# Designing a nanobody against a DUF4936 family protein

The target is a DUF4936 family protein from Oxalobacteraceae.

Target sequence: MPELYVYYRAKSENAALVQARANYMQAQMARALGLPCFLKRRPAEKDGCHTWMEVYPAVPDGFEERLQSAVKEAGLLELTEGERHTEIFEDRSACA

Starting nanobody, numbered sequentially along the chain: EVQLVESGGGLVQAGGSLRLSCVASGIIDGDGLRAWYRQPPGNERDWVATIYNDKIRYADSVKGRFTVSRDNAKNTLYLQMNSLEPEDTATYYCWDQENQIWGQGTLVTVSS

This is the structural model for those sequences.
């Protein structure tokens, strides 16, 4: 199953709110996956914003729609500057 | 503030057993998702097992040899490791999803 990476920018003044809402959302996503989910952030801001990254291991089909709904329910979209960008990677340590 | 402290690591011969403990300090959701990871020397952290409520999942490499259990009265998560092999050599970490924190790790070395 692939790994899902989601990254976006948010105003640095909202860092505590972004973290709190993303943590709440990811607790629900981790229960759905049966695996931990991770939140990362670039340490330095640029142009008044931080860059955040969400990591979801081993996602099944349809997970992106489920995530999109959870993002809306958590109120994370109102804190995001611009778009959420999604990248999918396959685990190279498994049989190719 | 929540902190996780692993213990129980050490040097053991192949085929031996160890039990690791992860004690949580502070307020923790006893039914929340927690996990064991391990980091072999010079490698990335690898998932070992996850517990959420009473549901437990294991990585294929440890299934049948490792057992996770939880004692909520002591805020402690356990990893019983049996039939240890040299490739099990790693620093073992516990993870709490709700607080998104790692413990400091405990080193397990399995010799031939």
């Amino acid at each position: 199953m692939p790994e899902l990476y989601v990254y976006y920018r948010a105003k640095s003044e909202n860092a505590a709110l972004v973290q709190a809402r993303a943590n709440y959302m990811q607790a629900q996503m981790a229960r759905a996956l049966g695996l931990p989910c991770f939140l990362k952030r670039r340490p330095a801001e640029k142009d008044g914003c931080h860059t955040w990254m969400e990591v979801y291991p081993a996602v099944p089909d349809g997970f992106e729609e489920r995530l999109q709904s959870a993002v809306k329910e958590a109120g994370l979209l109102e804190l995001t500057e611009g778009e959420r960008h999604t990248e999918i990677f396959e685990d190279r340590s498994a049989c190719a | 503030e929540v902190q996780l402290v692993e213990s129980g690591g050490g040097l053991v011969q192949a085929g031996g057993s160890l039990r690791l403990s992860c004690v949580a300090s502070g307020i923790i959701d006893g039914d929340g998702l927690r996990a064991w990871y391990r980091q072999p020397p010079g490698n990335e952290r690898d998932w070992v097992a996850t517990i959420y409520n009473d549901k437990i999942r294991y990585a294929d490499s440890v299934k049948g040899r490792f057992t996770v259990s939880r004692d909520n009265a002591k805020n402690t998560l356990y990893l019983q490791m049996n039939s240890l092999e040299p490739e099990d050599t790693a620093t073992y970490y516990c993870w709490d999803q709700e607080n998104q924190i790692w413990g400091q790790g405990t080193l397990v070395t399995v010799s031939s």

All structures and binding outcomes here are computed predictions, untested by experiment.

## CDR3 and the target's helix

Introducing Y52A+E98D+Q100R raised predicted binding. Binder E98 had only grazed target N23, whereas D98 formed a salt bridge with target R31, as binder D29 already did. R100 kept Q100's hydrogen bonds to target N23 and Q26 and added packing against Q26, but lost a hydrogen bond to the L39 backbone. A52, like Y52, lay against target R31. The new charge pair plausibly helped, though no substitution was tested alone. This design became the reference.

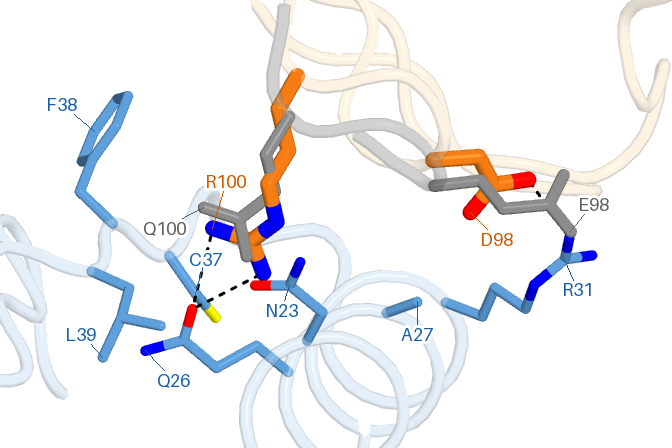
Q100R and E98D near target N23, Q26 and R31, with old side chains gray, new ones orange and target residues blue. Here and below, any dashes link polar atoms that lie close in one sampled model; the text follows the consensus of the predictions, so the two can differ.

D31N+L33S+R100K left the nanobody a far weaker predicted binder, with no reliable placement on the target. Binder D31 had hardly reached target R31, but binder L33 had packed against target A30, G34, L35 and P36. Small, polar serine probably could not cover that patch, and lysine offers fewer hydrogen bond donors than arginine.

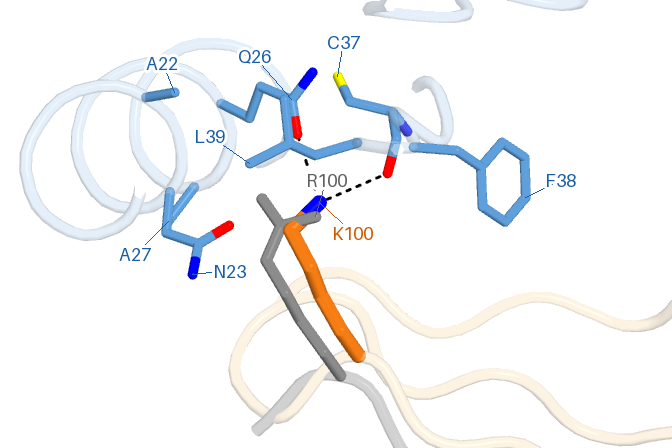
R100K near target N23 and Q26.

## CDR1, CDR2 and the target's loop

The computed effect of G32A+T50V+R57F+D98E was strongly unfavorable, and the binding geometry became uncertain. In the reference, binder T50 and R57 hydrogen-bonded to the backbone of target G34 and L33, respectively. Valine and phenylalanine side chains cannot do that, a likely cost. Position 98 also reverted to the glutamate that had formed no salt bridge at the start.

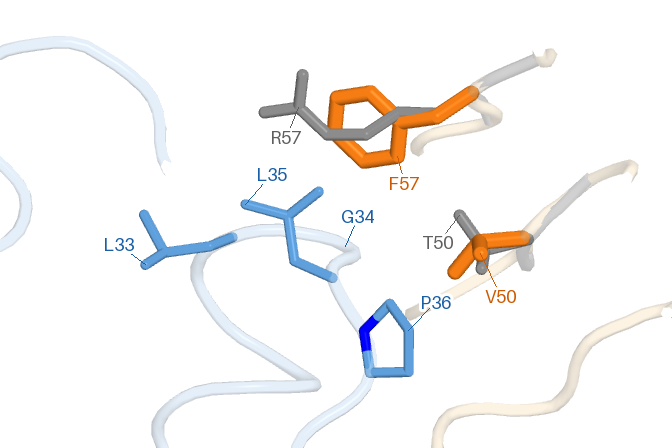
R57F and T50V beside target L33 to P36, overlaid on the reference pose.

When L33M+K55Y+R57I was introduced into the reference, predicted binding declined sharply, leaving no dependable pose. Binder K55 had rested against target A32 and L33. Methionine preserved the hydrophobic character of binder position 33, but isoleucine removed R57's hydrogen bond donors, so a more hydrophobic surface may have been a poor trade here.

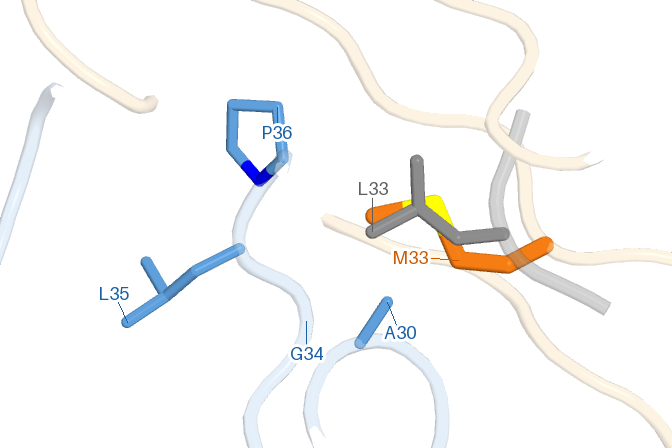
Binder L33M near target A30, G34, L35 and P36.

With L33G+R57S+D98W, the nanobody was predicted to bind far less tightly and could not be placed with confidence. Glycine removed the side chain covering target P36, serine was probably too short to replace R57 at the target backbone, and tryptophan had no charge to pair with target R31.

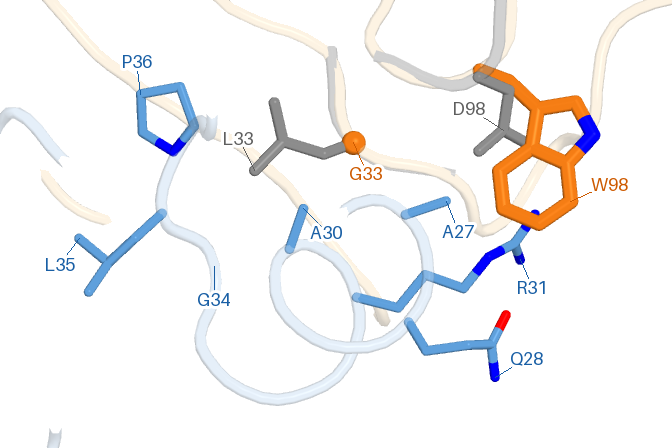
Binder L33G and D98W near target A30, R31 and P36, overlaid on the reference pose.

## Polar contacts at R31 and C37

In the D29T+G32K+R57E+Q97L variant, modelled recognition of the target was much poorer than in the reference, with no convincing pose. Threonine gave up the charge D29 offered target R31, while lysine put a potentially repulsive one nearby. Glutamate reversed R57's charge, and leucine lacked the amide of Q97, which had hydrogen-bonded to the target's C37 backbone.

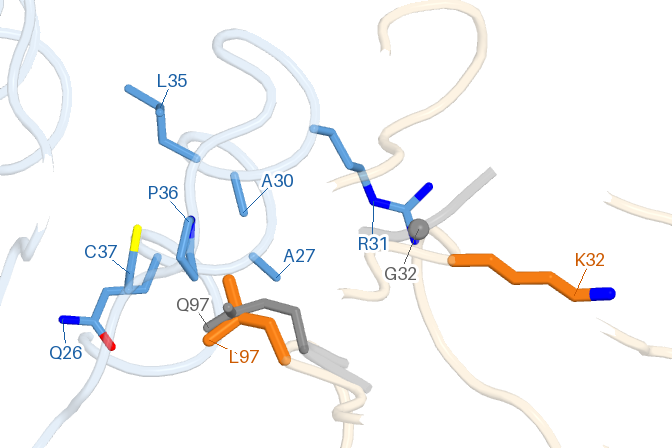
Q97L and G32K near target A30, R31 and C37, overlaid on the reference pose.

Introducing G32E+Q97M+R100Q greatly lowered predicted binding and left the pose unresolved. An acid near target R31 might seem attractive, but binder position 32 may have little room for a side chain. Methionine could mimic Q97's packing on target A30 and C37, though not its hydrogen bonding. Q100 had made good contacts in the starting design, making it a less obvious cause.

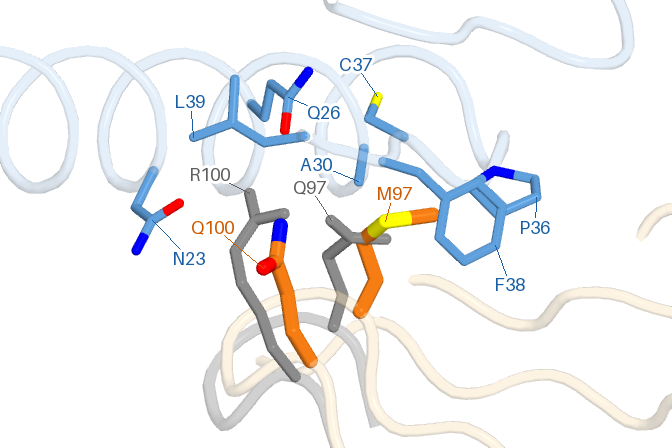
Q97M and R100Q near target N23, Q26 and C37, overlaid on the reference pose.

## The CDR1 and CDR2 rim

I28L+G30P+K55R left the nanobody about an equally good binder in the prediction. Binder positions 28 and 30 made no lasting target contact before or after. R55 kept the positive charge and shifted the packing from target A32 and L33 to L33 and G34, while binder N53 gained a hydrogen bond to the target's R31 backbone. These rearrangements brought no clear gain, and the reference was kept.

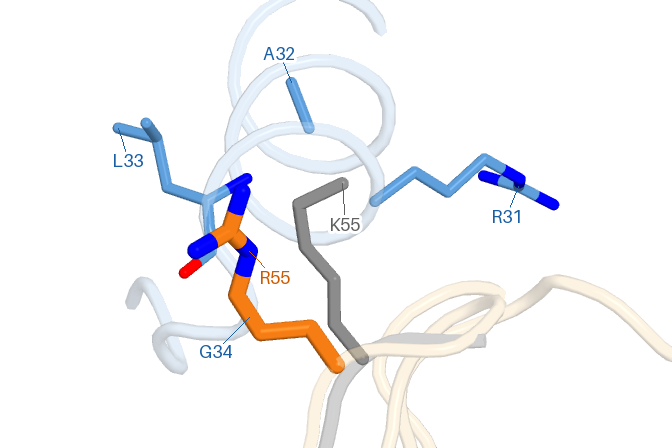
K55R beside target A32, L33 and G34.

The predicted effect of G32I+R57A+D98E was heavily unfavorable, and no trustworthy pose emerged. Isoleucine put a branched side chain where flexible glycine had skimmed target R31. Alanine could not reproduce R57's backbone hydrogen bond and was unlikely to reach target L35, while the longer acid at 98 may have misaligned the salt bridge.

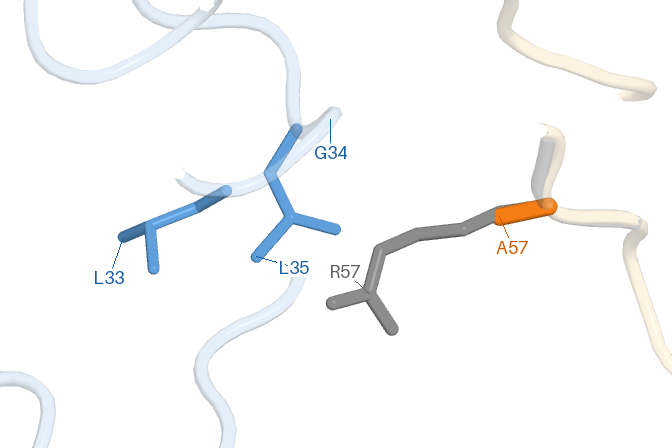
R57A beside target L33, G34 and L35, overlaid on the reference pose.

When D31Y+L33F+R100T was introduced, computed binding fell steeply, without a well-defined complex. Rigid phenylalanine may have fitted the target's A30 and P36 patch less well than leucine. Tyrosine removed an acid near target R31, and threonine was probably too short to reach target N23 and Q26.

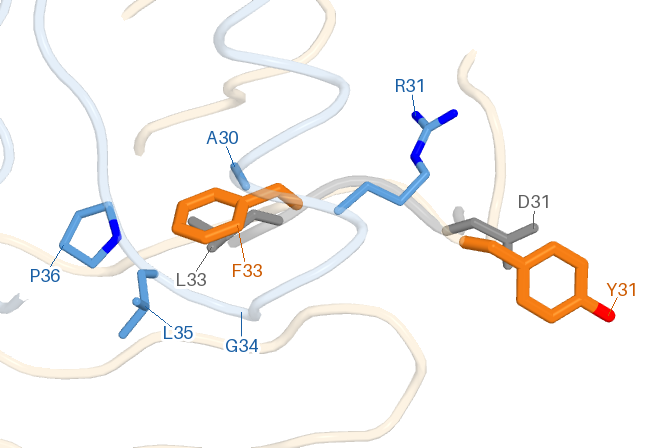
Binder L33F and D31Y near target A30, R31 and P36.

With G32V+L33I+K55Q+R57P, the modelled nanobody appeared to bind much less tightly, and its position was uncertain. Valine and isoleucine both branch next to the backbone and may have reshaped CDR1. Glutamine removed K55's charge, and proline eliminated R57's hydrogen-bonding side chain while possibly distorting the binder's strand.

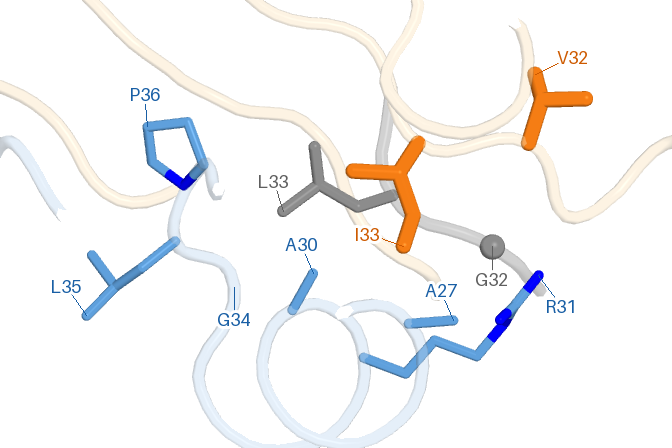
Binder L33I and G32V near target A30, R31 and P36.

In the G30P+R34L+N53G+N99S variant, predicted recognition of the target was improved over the reference. None of these binder positions held a steady target contact before or after, so contacts do not explain the gain. An effect on loop shape is possible, although G30P had also appeared in the design that made no clear difference. All four substitutions were carried into the new reference.

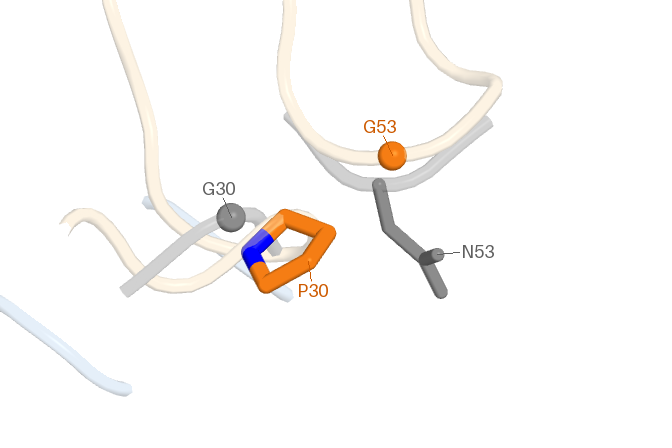
N53G and G30P, with no target residue close enough to be drawn.

## Packing and charge across the interface

Introducing L33N+T50V+W95S+D98E markedly lowered predicted binding, with no credible pose. Asparagine put a polar group at a largely nonpolar patch, and serine removed the ring of binder W95 that had packed on target F38. T50V again removed the hydroxyl suited to the target's G34 backbone, and D98E may have disturbed the salt bridge.

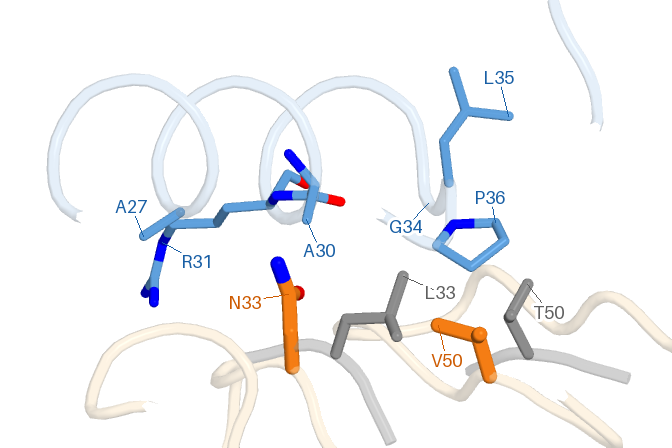
Binder L33N and T50V near target A30, G34 and P36.

D29T+D31W+D98N left the nanobody a far weaker predicted binder, though its contacts could still be read. Both salt bridges to target R31 vanished: T29 made no stable contact, and N98 only brushed target A27. Binder W31 packed against R31, and R100 traded packing on target N23 for a hydrogen bond to the C37 backbone. These gains apparently could not replace the charge pairing.

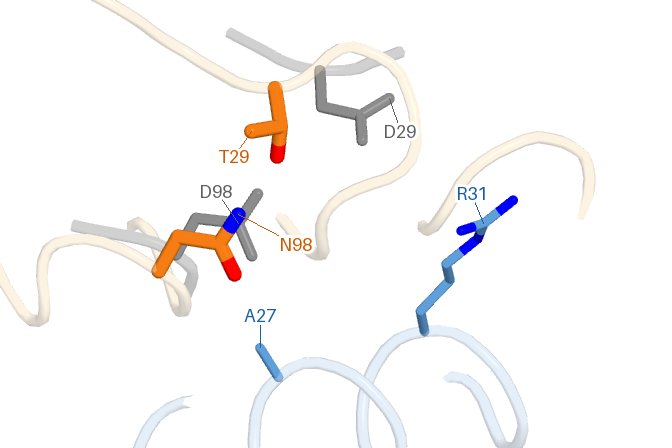
D98N and D29T near target A27 and R31.

The modelled effect of T50F+R57L+R100Q was very unfavorable, leaving the pose in doubt. As with the earlier T50V and R57F pair, nonpolar side chains replaced both CDR2 hydrogen-bond partners of the target's backbone. Phenylalanine may also have crowded target P36, and glutamine may have given up R100's packing on target Q26.

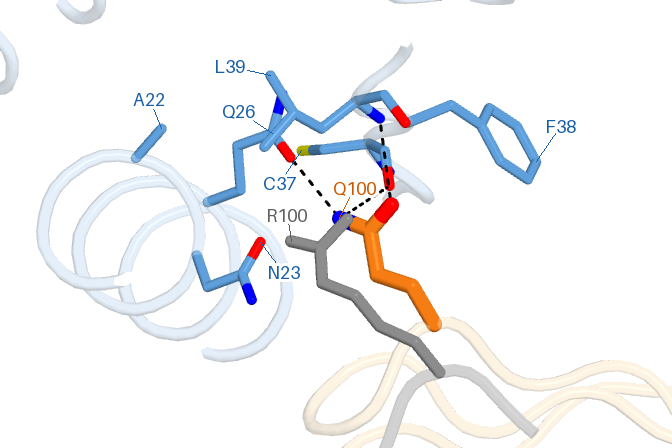
R100Q near target N23 and Q26.

When D29G+G32D+L33V+A52N was introduced, predicted binding declined severely. G29 lost the salt bridge to target R31, and D32 did not take it over. Binder V33 still touched target A30 and G34 but no longer reached L35 or P36. Binder N52 packed on target G34, while T50 lost its hydrogen bond there. Thinner packing and lost polar contacts probably both contributed.

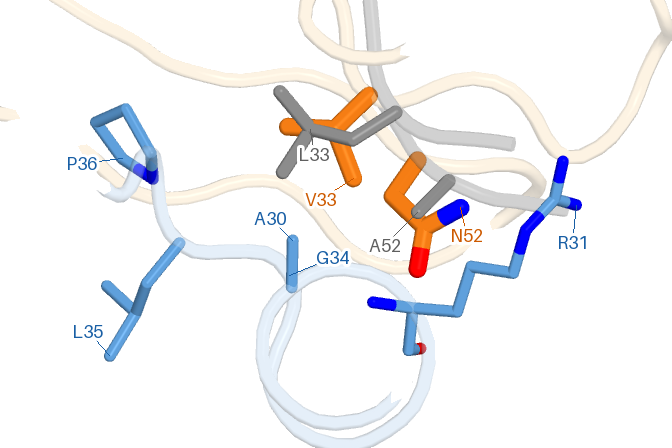
Binder L33V and A52N near target A30, G34 and P36.

With D31E+R57K+D98Y+R100N, the nanobody was expected to bind far less tightly. Binder K57 still packed on target G34 and L35 but lost the backbone hydrogen bond, despite keeping the charge. Y98 swapped the R31 salt bridge for packing on target A27, and E31 lay against R31 without forming one. N100 lost hold of target N23 and Q26, and binder Y37 and W102 lost contact with target F38.

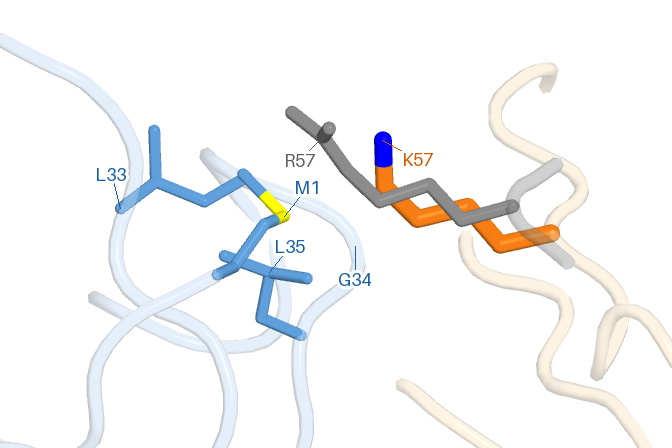
R57K beside target L33, G34 and L35.

## The whole interface

The best design combined Y52A+E98D+Q100R with G30P+R34L+N53G+N99S. Its predicted binding was far better than the starting nanobody's, with moderate confidence in the modelled interface.

Final sequence: EVQLVESGGGLVQAGGSLRLSCVASGIIDPDGLLAWYRQPPGNERDWVATIAGDKIRYADSVKGRFTVSRDNAKNTLYLQMNSLEPEDTATYYCWDQDSRIWGQGTLVTVSS

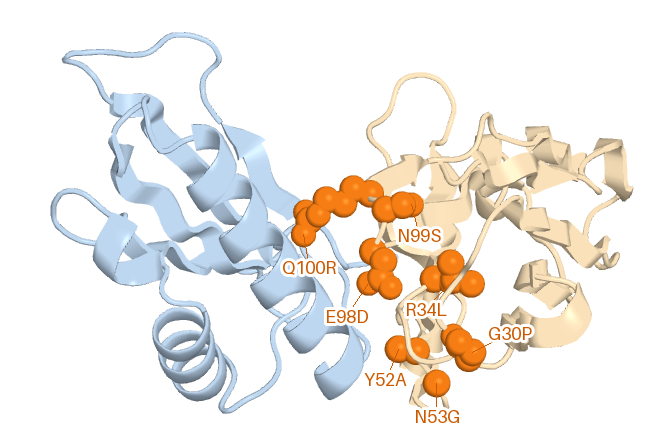
The final complex, with the target pale blue, the binder pale orange and side chains that differ from the start as orange spheres.

Because substitutions always came in groups, the preferences at single positions are inferences. The predictions favor acids at binder positions 29 and 98, with aspartate at both pairing with target R31. They favor a long hydrogen bond donor at 100, arginine in the best design, for target N23 and Q26. The target's backbone appears to want polar partners: binder T50 for G34, R57 for L33 and Q97 for C37.

For packing, the predictions favor leucine at binder position 33, covering target A30 and G34 to P36, and the aromatic binder residues Y37, W95 and W102 against target F38. Every design that replaced binder G32, L33 or R57 was predicted to bind far worse, even with similar side chains. The computed results also argue against neutralizing the acids or trading backbone hydrogen bonds for hydrophobic bulk. There was more freedom at binder position 55, which tolerated arginine, and at positions outside direct contact, such as 28, 30, 34, 53 and 99.